Shaping an antibody Fv against a DUF2141 protein

The target was a DUF2141 domain-containing protein from Sphingomonadaceae, and the sequence used may represent one domain of it. The site combined a glycine-rich, largely hydrophobic stretch of strand and loop with neighboring loops bearing arginine and aromatic side chains.

Target sequence: MRRLLPALIALPLLSAAAPESGVLTIDVGNVRVGKGVVHVDVCPEAKFLKEDCPWSGNARARVGETRVTVGNLPAGRYAVQAFLDENGNGKVDRGFLGIPKEGVGFSNDAKIRLGPPKFADAEFAFDGTGRTIRLNLRYFTGPSGPPAR

Starting Fv sequences: VH: DVQLQESGPSLVKPSQTLSLTCSVTGDFESPYLWSWIRKFPGNRLEYMGYVLRDGETYYNPSLKSRISITRDTSKNQYYLDLNSVTTEDTATYYCANLQDNYWGQGTLVTVSA VL: DIVLTQSPATLSVTPGNSVSLSCRASQSVSNRLHWYQQKSHESPRLLIKAASELESGIPSRFSGSGSGTDFTLSINSVETEDFGMYFCQQDKSLPVTFGGGTKLEIK

Folding the sequences together gives this model.
């Protein structure tokens, strides 16, 4: 450890050496089938609901719960959008009135009706170190979750 | 495999309420959105409205306040009520799940004195 | 309301020939334009969704193109079972609307 220097890294602190980035872990629940990929995007407000969200992660779908990690995430305010890509085409398939055909979910379990939630409903703070959050997928076609056990 | 069947009277008198039931079999999951569509003589199709799983509705403004769409999820049934009918309401009525592309067989309702 | 105008109203064709059906929207519907076939005494049958996506189980002789306001349904080498009504439908804006239809009949 460095000696306390002339105030600059007493982060302890101050800003301290503000963490450059950390890992966000997303526990995605209500995964109805172990086929395909669970994809998550971690989006600042400007990128929310867009295809070019700068942070993302994937994991092989596991029935019930699938853990996805997203690294190198700087401190900030974000919303997570997740979907189960059952057919492997890399996108959310949509049907009538743009309603998703695959499981989708948002941080804070933000409500989904005929359209996505607002950023404000899904946002959370990340301090640049590490955090685990949980969200559940919701389905608008086919089974609403995994088979009952 | 999902099957849809509309049922109700085939003849309704003017000023009465047209009431139809759509029964769904073969699917144990309640659809998120359920629609009613009608086809007039002369092949004009009109979207009438929908009901969501949570009970929220949308009604085509062309039907004004005459329409009500409801559901009973425990019975997998969807209902259409159209008040104060006239002969211009004579049509074939369809229930449909447009999200999953399921249409009923359609039922002709004639409005006549 | 978004008006969908289909043309021609009737199209006579000899089986084996190819045809194109037009649907024009009064304002942009992006790719939210779908094509249905309806034969007498049957329910509408979805052929093409989102302007160009062939529905599962529909023969590949059907195809769709266009975006915005101008859309085309093409049938390559028409077969006798293809005769009937064809409707376009938009779900970009409520109310959902349908075109007036094109009747495809044997020449």
């Amino acid at each position: 450890m460095r000696r306390l220097l002339p105030a600059l890294i007493a982060l302890p602190l101050l800003s301290a050496a503000a963490p450059e980035s950390g890992v966000l872990t997303i526990d995605v629940g209500n995964v109805r089938v172990g086929k395909g990929v669970v994809h998550v995007d971690v989006c600042p407000e400007a990128k929310f609901l867009k295809e070019d969200c700068p942070w993302s992660g994937n994991a092989r779908a596991r029935v019930g719960e699938t853990r996805v990690t997203v690294g190198n995430l700087p401190a900030g305010r974000y919303a997570v959008q997740a979907f189960l890509d059952e057919n492997g085409n890399g996108k959310v398939d949509r049907g009538f009135l743009g309603i998703p055909k695959e499981g989708v979910g948002f941080s804070n379990d933000a409500k989904i009706r005929l359209g996505p939630p607002k950023f404000a409903d899904a946002e959370f703070a990340f301090d640049g170190t590490g955090r685990t959050i949980r969200l559940n997928l919701r389905y608008f076609t086919g089974p609403s979750g995994p088979p009952a056990r | 495999d999902v099957q849809l069947q509309e049922s109700g009277p085939s003849l309704v008198k003017p000023s009465q309420t047209l009431s139809l039931t759509c029964s769904v079999t073969g699917d144990f999951e309640s659809p998120y959105l359920w629609s009613w569509i009608r086809k007039f003589p002369g092949n004009r199709l009109e979207y009438m409205g929908y009901v969501l799983r949570d009970g929220e509705t949308y009604y085509n403004p062309s039907l004004k306040s005459r329409i009500s769409i409801t559901r009973d999820t425990s019975k997998n049934q969807y209902y259409l009520d159209l008040n104060s009918v006239t002969t211009e309401d004579t049509a074939t009525y369809y229930c449909a799940n447009l999200q999953d592309n399921y249409w009923g067989q359609g039922t002709l309702v004639t409005v006549s004195a | 309301d978004i008006v969908l105008t289909q043309s021609p109203a009737t199209l006579s064709v000899t089986p084996g020939n190819s045809v194109s059906l037009s649907c024009r929207a009064s304002q942009s519907v992006s790719n939210r334009l779908h094509w249905y076939q309806q034969k007498s005494h049957e329910s509408p049958r979805l052929l093409i969704k989102a302007a160009s996506e062939l529905e599962s189980g529909i023969p590949s002789r059907f195809s769709g193109s266009g975006s915005g306001t101008d859309f085309t349904l093409s049938i390559n080498s028409v077969e006798t079972e293809d005769f009937g009504m064809y409707f376009c439908q938009q779900d970009k804006s409520l109310p959902v609307t349908f075109g007036g239809g094109t009747k495809l009949e044997i020449k």

All structures and outcomes described here were computed, and none was measured. Residues are numbered sequentially along each chain, without an antibody numbering scheme. Each trial introduced mutations into the best design so far, called the template, and was compared with it.

In trial 1, heavy-chain L98M/Q99H increased predicted affinity. Both positions lay in CDR-H3. Met98 packed against target Phe96, as leucine had. His99 preserved the glutamine's packing on target Gly95 and Ile99 and its hydrogen bonds to the backbone of Phe96 and Pro100. It gave up a bond to the Ile99 backbone, but added packing on Phe96 and Lys101 and bonded to Lys101 through its own backbone. A flat, polar ring may suit a surface that mixes hydrophobic side chains with exposed backbone, although the two mutations were not tested separately. The variant became the template.

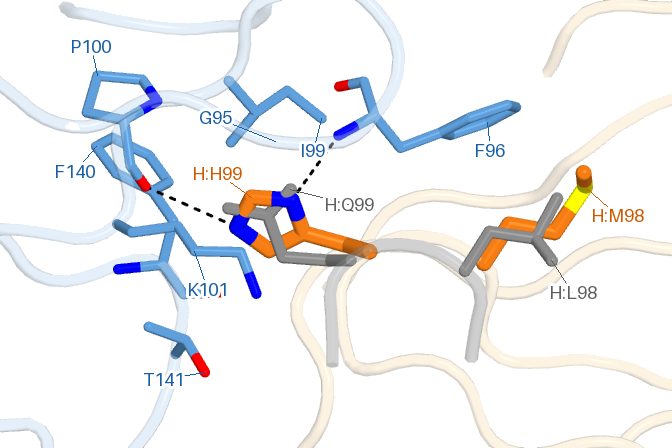
Heavy-chain L98M/Q99H near target Phe96, Ile99, Pro100 and Lys101, with old side chains in gray, new ones in orange and target residues in blue. The close-ups each come from a single predicted structure, whose polar contacts are dashed; the text goes by what most predictions agree on, which may be fewer bonds.

Trial 2, heavy-chain Y32W/H99W, caused a large decrease in predicted affinity. In CDR-H1, Tyr32 had packed on target Ile99 and Phe140 and hydrogen-bonded to the Arg113 backbone; tryptophan kept only Phe140. Trp99 touched more of the target than histidine had, but made none of its hydrogen bonds. Heavy-chain Tyr50 also lost target Leu97. The bulky rings probably disturbed a close fit, and the template was retained.

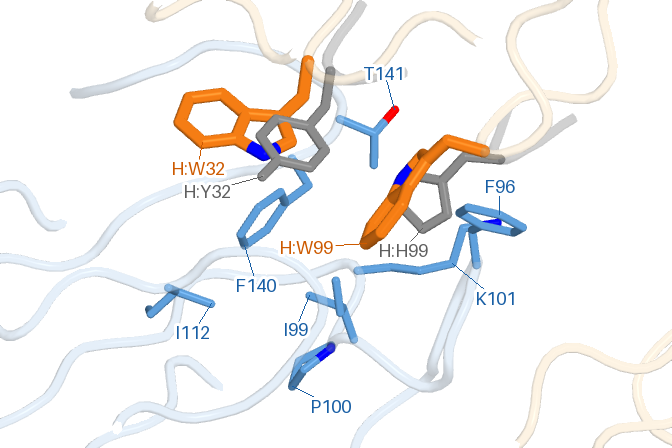
Heavy-chain Y32W/H99W beside target Phe96, Ile99, Pro100 and Phe140.

Predicted affinity decreased in trial 3, which combined heavy-chain Y50F with light-chain R32Y/L94V. Heavy-chain Phe50 still packed on target Leu97 and Leu114, and light-chain Val94 still reached Leu97. The clearest difference lay in CDR-L1, where Arg32 had hydrogen-bonded to the backbone of target Gly95 and tyrosine merely grazed Gly98. Losing a long, flexible hydrogen-bond donor may explain the result. The mutations were discarded.

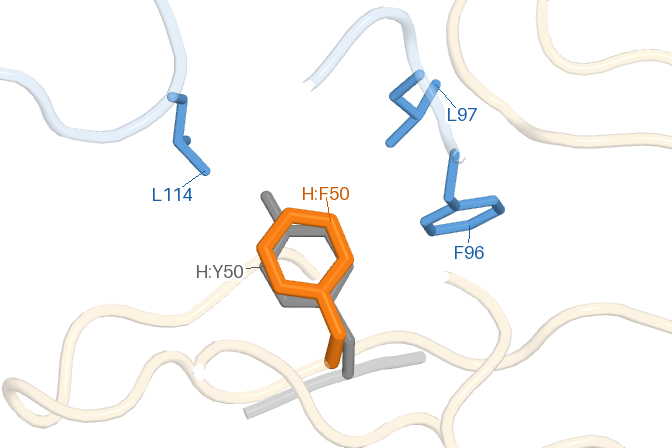
Heavy-chain Y50F with target Phe96, Leu97 and Leu114.

Trial 4 paired heavy-chain L52F with light-chain R32K and also lowered predicted affinity. Lysine preserved the bond to target Gly95. In CDR-H2, however, Phe52 lay against target Arg113, whereas leucine had packed on Leu114. Heavy-chain Glu29 lost its packing on target Gly142, heavy-chain Tyr32 lost Ile99, and His99 lost its backbone bond to Lys101. These scattered losses suggested that the larger ring had shifted the fit. The template stayed as it was.

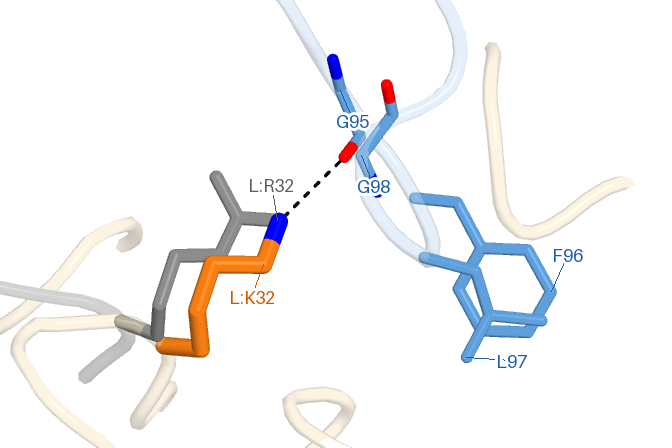
Light-chain R32K beside target Gly95, Phe96, Leu97 and Gly98.

With heavy-chain E29L and light-chain D91E/V96I in trial 5, predicted affinity fell. Glu29 of CDR-H1 had rested on target Gly142 and Pro143, but leucine found no lasting contact. In CDR-L3, Glu91 kept the aspartate's packing on target Phe96 and Leu97 and its bond to the Leu97 backbone, while Ile96 added Leu97 to the valine's contact with Phe96. Yet heavy-chain framework residue Tyr47 lost Phe96, and His99 lost its bonds to Pro100 and Lys101. The larger light-chain residues may have crowded the pocket, and the variant was dropped.

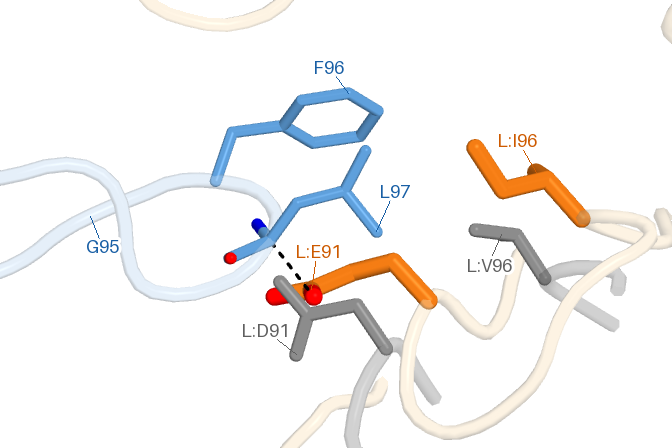
Light-chain D91E/V96I around target Gly95, Phe96 and Leu97.

Trial 6 introduced heavy-chain S35A/L52I/R53K and light-chain R32K, and predicted affinity decreased. Heavy-chain Ala35 lost the serine's marginal contact with target Phe96, while Ile52 kept Leu114. Heavy-chain Arg53 had bonded to the backbone of target Tyr139 while sitting near the like charge of Arg138. Lysine made no steady contact, and neighboring Asp54 formed a salt bridge with Arg138. This time light-chain Lys32 missed the Gly95 backbone and only brushed Gly98. The lost hydrogen bonds may have outweighed the better charge pairing, and the template was unchanged.

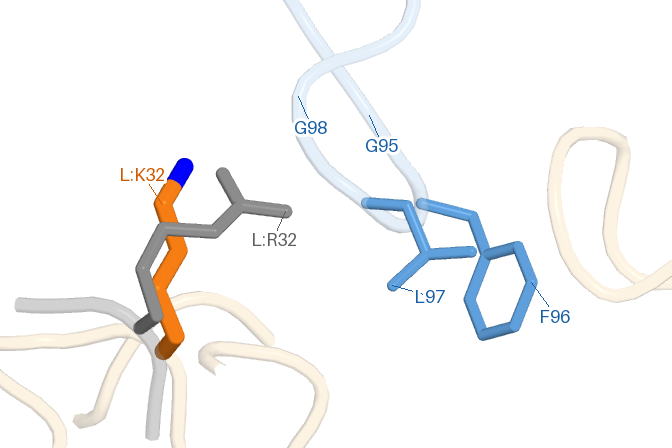
Light-chain R32K near target Gly95 and Gly98.

In trial 7, heavy-chain D54E with light-chain R32Y/D91W reduced predicted affinity. Heavy-chain Asp54 had only skimmed target Arg113, whereas glutamate formed a salt bridge with Arg138. Light-chain Trp91 packed on target Gly95, Phe96 and Leu97, but the backbone hydrogen bonds from light-chain positions 32 and 91 both disappeared. Heavy-chain Leu33 and Tyr47 also lost Phe96. Aromatic bulk seemed a poor substitute for polar groups facing exposed backbone, and the variant was set aside.

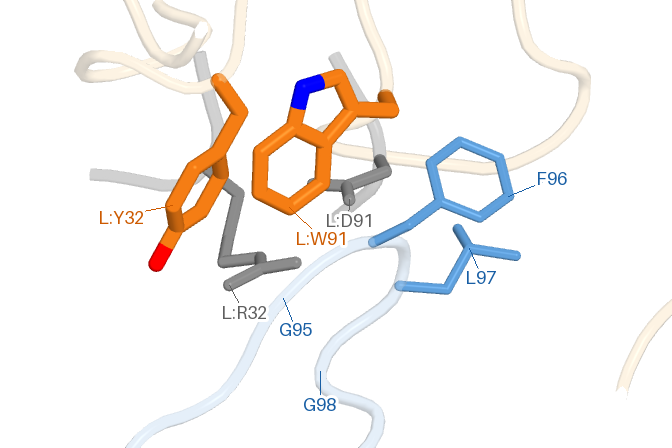
Light-chain R32Y/D91W beside target Gly95, Phe96, Leu97 and Gly98.

Predicted affinity increased in trial 8, with heavy-chain L33I/R53K/E56Y and light-chain R32K. In CDR-H1, Ile33 packed on both target Phe96 and Ile99, where leucine had reached only Phe96. In CDR-H2, Tyr56 traded the glutamate's salt bridge for packing on target Arg113, whose long side chain can lie against an aromatic ring. Heavy-chain Lys53 withdrew from the target, removing both the Tyr139 bond and the close approach to Arg138, and light-chain Lys32 kept the Gly95 bond. Both lysines had also appeared in trial 6, so L33I and E56Y were plausible contributors, though neither was isolated. All four mutations entered the template.

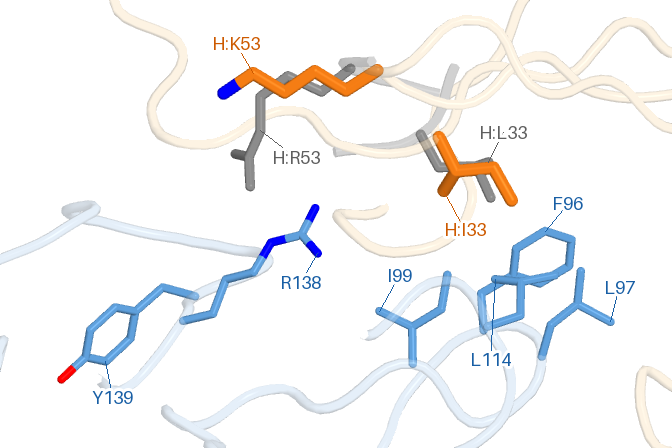
Heavy-chain L33I/R53K with target Phe96, Ile99, Arg138 and Tyr139.

Trial 9 combined heavy-chain Y50W with light-chain D91G, giving a decrease in predicted affinity. Heavy-chain Trp50 kept target Leu114 but lost Leu97. Light-chain Gly91, lacking a side chain, lost the packing on Phe96 and the bond to the Leu97 backbone, and scarcely met Leu97 at all. Light-chain Lys32 also released Gly95. Target Leu97 had thus lost support from both chains, a likely cause of the decrease. Neither mutation was kept.

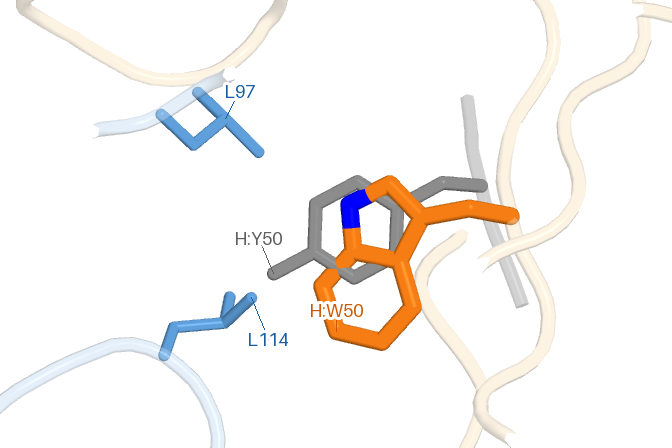
Heavy-chain Y50W next to target Leu97 and Leu114.

Heavy-chain E29D/D54E left predicted affinity essentially unchanged in trial 10. Asp29 still packed on target Gly142 and Pro143, although a hydrogen bond between its backbone and that of Gly142 was gone. Lengthening the side chain at position 54 moved its salt bridge from target Arg113 to Arg138. Both mutations conserved charge, and these positions appeared to tolerate either acid. The existing template was retained.

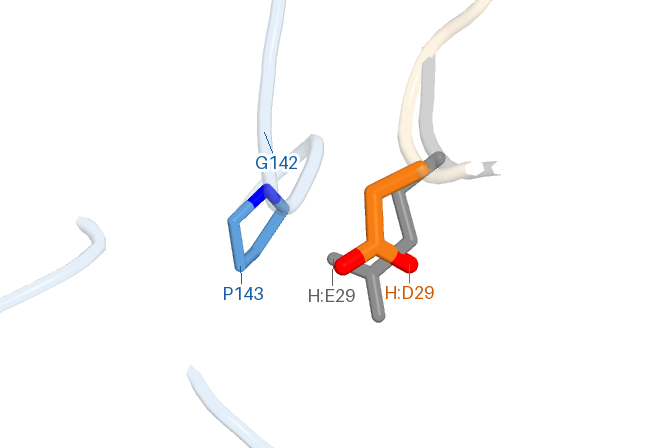
Heavy-chain E29D against target Gly142 and Pro143.

In trial 11, heavy-chain S30V/D54Q/D100G with light-chain D91I sharply decreased predicted affinity. No reliable complex could be modelled, so only the former contacts could be examined. Heavy-chain Ser30 had bonded to the backbone of target Gly142, Asp54 had paired with Arg113, and Asp100 had bonded to Thr141. Light-chain Asp91 had bonded to the Leu97 backbone. Removing these polar groups together probably stripped away the interactions that oriented the Fv. The variant was discarded.

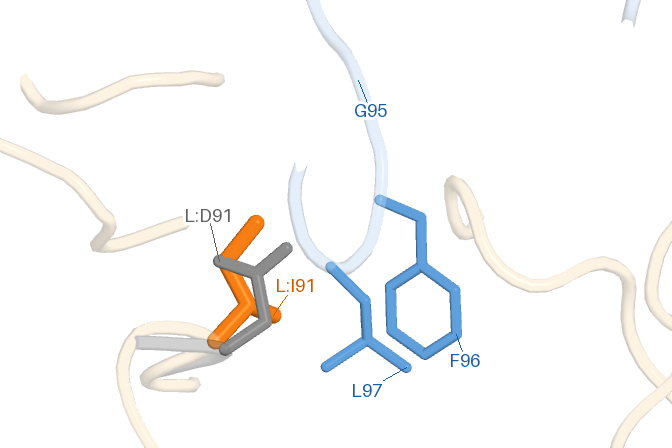
Light-chain D91I, superimposed on the template's pose, with target Gly95, Phe96 and Leu97.

Trial 12, heavy-chain E29D/I33R/L52G/D54P, likewise produced a large decrease in predicted affinity. The binding orientation was too uncertain to assign new contacts. E29D had been tolerated in trial 10, which made the other mutations more likely causes. Arg33 put a charge where isoleucine had met target Phe96 and Ile99. Gly52 removed a side chain that had packed on Arg113 and Leu114, and Pro54 removed a salt-bridging acid; together they may also have distorted CDR-H2. The template stood.

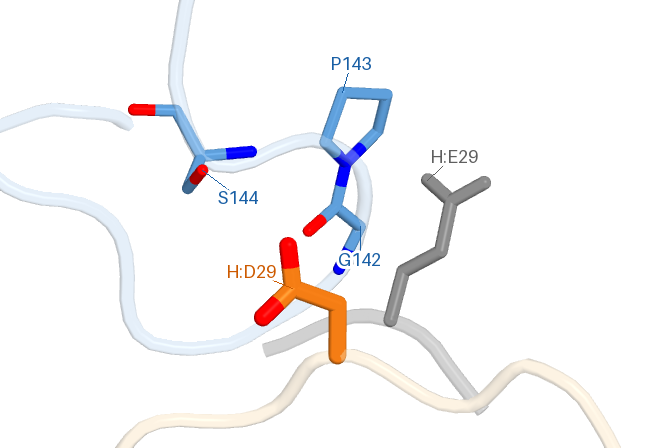
Heavy-chain E29D, overlaid on the template's pose, near target Gly142, Pro143 and Ser144.

Trial 13 introduced heavy-chain P31M/Y32F/L52T, and predicted affinity rose. Neither proline nor methionine at position 31 contacted the target steadily. Phe32 kept target Ile99 and Phe140 but lost the tyrosine's packing and hydrogen bond at Arg113, and Thr52 gave up Arg113 and Leu114. Asp54 also left Arg113, pairing instead with Arg138. The gains appeared nearby, where heavy-chain Phe28 now packed on target Thr141 and Ser30 on Tyr139 and Phe140. Direct contacts at the mutated positions did not explain the increase; replacing the rigid proline may have let CDR-H1 settle closer to the target. This variant became the template.

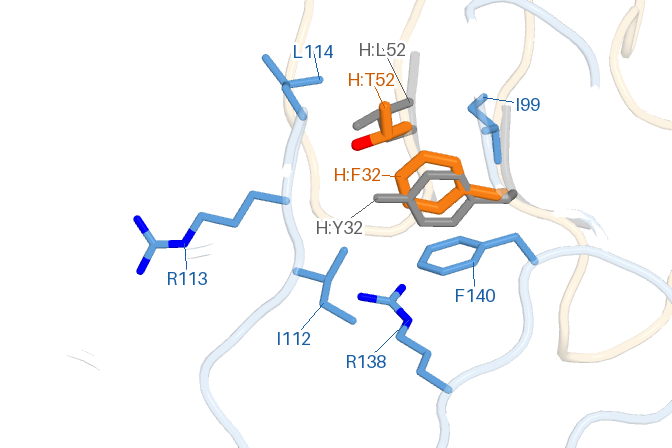
Heavy-chain Y32F/L52T with target Ile99, Arg113, Leu114 and Phe140.

A decrease in predicted affinity followed heavy-chain S30I and light-chain K32T in trial 14. Ser30 had nestled against target Tyr139, Phe140, Thr141 and Ser144, bonding to the backbone of Thr141 and Gly142. Isoleucine lost Tyr139 and, having no hydroxyl, bonded only through its own backbone to Gly142. Its neighbors Phe28 and Glu29 lost their contacts with Thr141 and Ser144, respectively. Light-chain Thr32, apparently too short, no longer reached Gly95. Either mutation could have been responsible, and both were dropped.

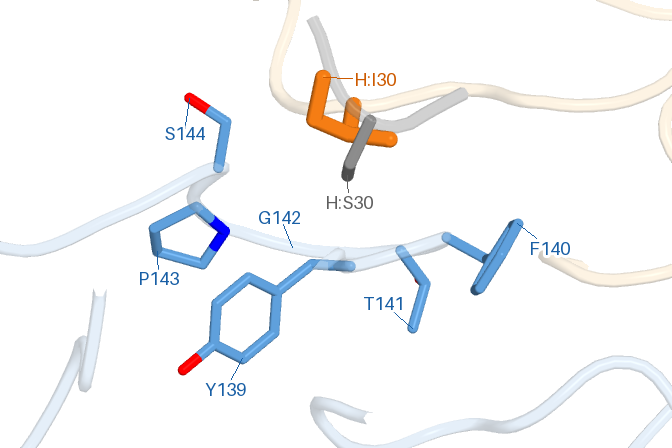
Heavy-chain S30I against the target loop from Tyr139 to Ser144.

In trial 15, heavy-chain S30T/I33T/Y50K decreased predicted affinity steeply. The model gave no dependable placement of the Fv. Thr30 kept a hydroxyl but added a branch in a close-fitting position. Thr33 brought polarity to the former contact with target Phe96 and Ile99, and Lys50 replaced the ring that had covered Leu97 and Leu114 with a charged chain. Poorer matching of these hydrophobic surfaces was a reasonable explanation. The template was kept.

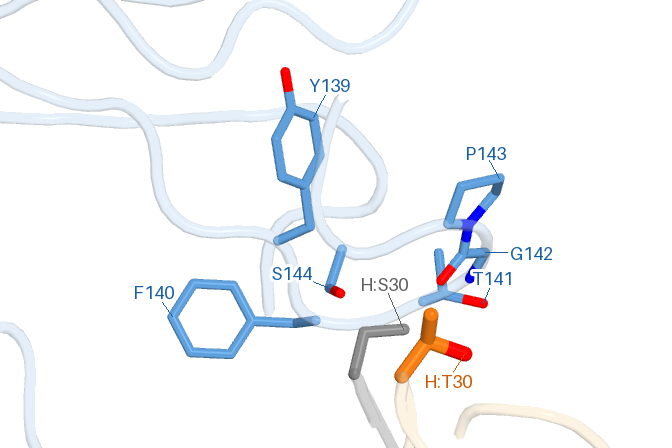
Heavy-chain S30T, placed in the template's pose, beside target Tyr139, Phe140, Thr141 and Gly142.

Predicted affinity also fell greatly in trial 16, with heavy-chain F28Y/S30L/D54G. Again, no trustworthy complex emerged. Tyr28 added a hydroxyl to a ring that had packed on target Thr141, Leu30 removed the serine's hydrogen-bonding group, and Gly54 could not pair with Arg138. Every replacement of Ser30 had accompanied a decrease, suggesting a need for a small polar residue, although none was tested alone. These mutations were not adopted.

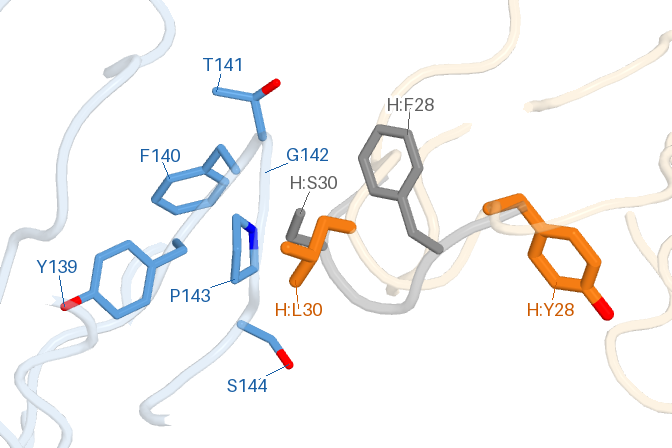
Heavy-chain F28Y/S30L, superimposed on the template's pose, along target residues Tyr139 to Ser144.

The best design was the variant from trial 13, which carried heavy-chain P31M/Y32F/L33I/L52T/R53K/E56Y/L98M/Q99H and light-chain R32K. Its predicted affinity was far higher than that of the starting Fv, and its interface was modelled with confidence.

Final Fv sequences: VH: DVQLQESGPSLVKPSQTLSLTCSVTGDFESMFIWSWIRKFPGNRLEYMGYVTKDGYTYYNPSLKSRISITRDTSKNQYYLDLNSVTTEDTATYYCANMHDNYWGQGTLVTVSA VL: DIVLTQSPATLSVTPGNSVSLSCRASQSVSNKLHWYQQKSHESPRLLIKAASELESGIPSRFSGSGSGTDFTLSINSVETEDFGMYFCQQDKSLPVTFGGGTKLEIK

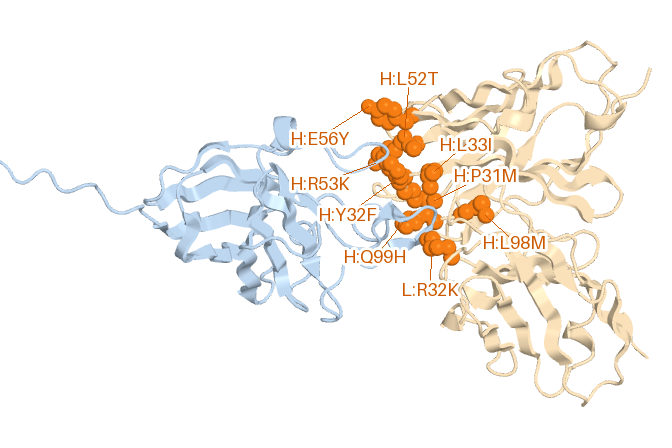
The final complex, with the target in pale blue, the Fv in pale orange and side chains that differ from the start as orange spheres.

For this target, the predictions favored a close hydrophobic enclosure of Phe96, Leu97 and Ile99, supplied by heavy-chain Phe32, Ile33, Tyr47, Tyr50 and Met98 and light-chain Leu94 and Val96. The exposed target backbone from Gly95 to Pro100 was best matched by polar side chains: heavy-chain His99, light-chain Asp91, and a long donor such as lysine or arginine at light-chain position 32. The target loop from Tyr139 to Ser144 favored the small heavy-chain Ser30, supported by Phe28, an acid at position 29 and Asp100. Target Arg113 and Arg138 suited an aromatic ring at heavy-chain position 56 and an acid at position 54.

Since mutations were always tested in groups, these individual preferences remained inferences. The predictions argued against tryptophan in the closely packed positions, charged residues at heavy-chain positions 33 and 50, larger residues in place of heavy-chain Ser30, and giving up hydrogen bonds to the target backbone merely to add bulk.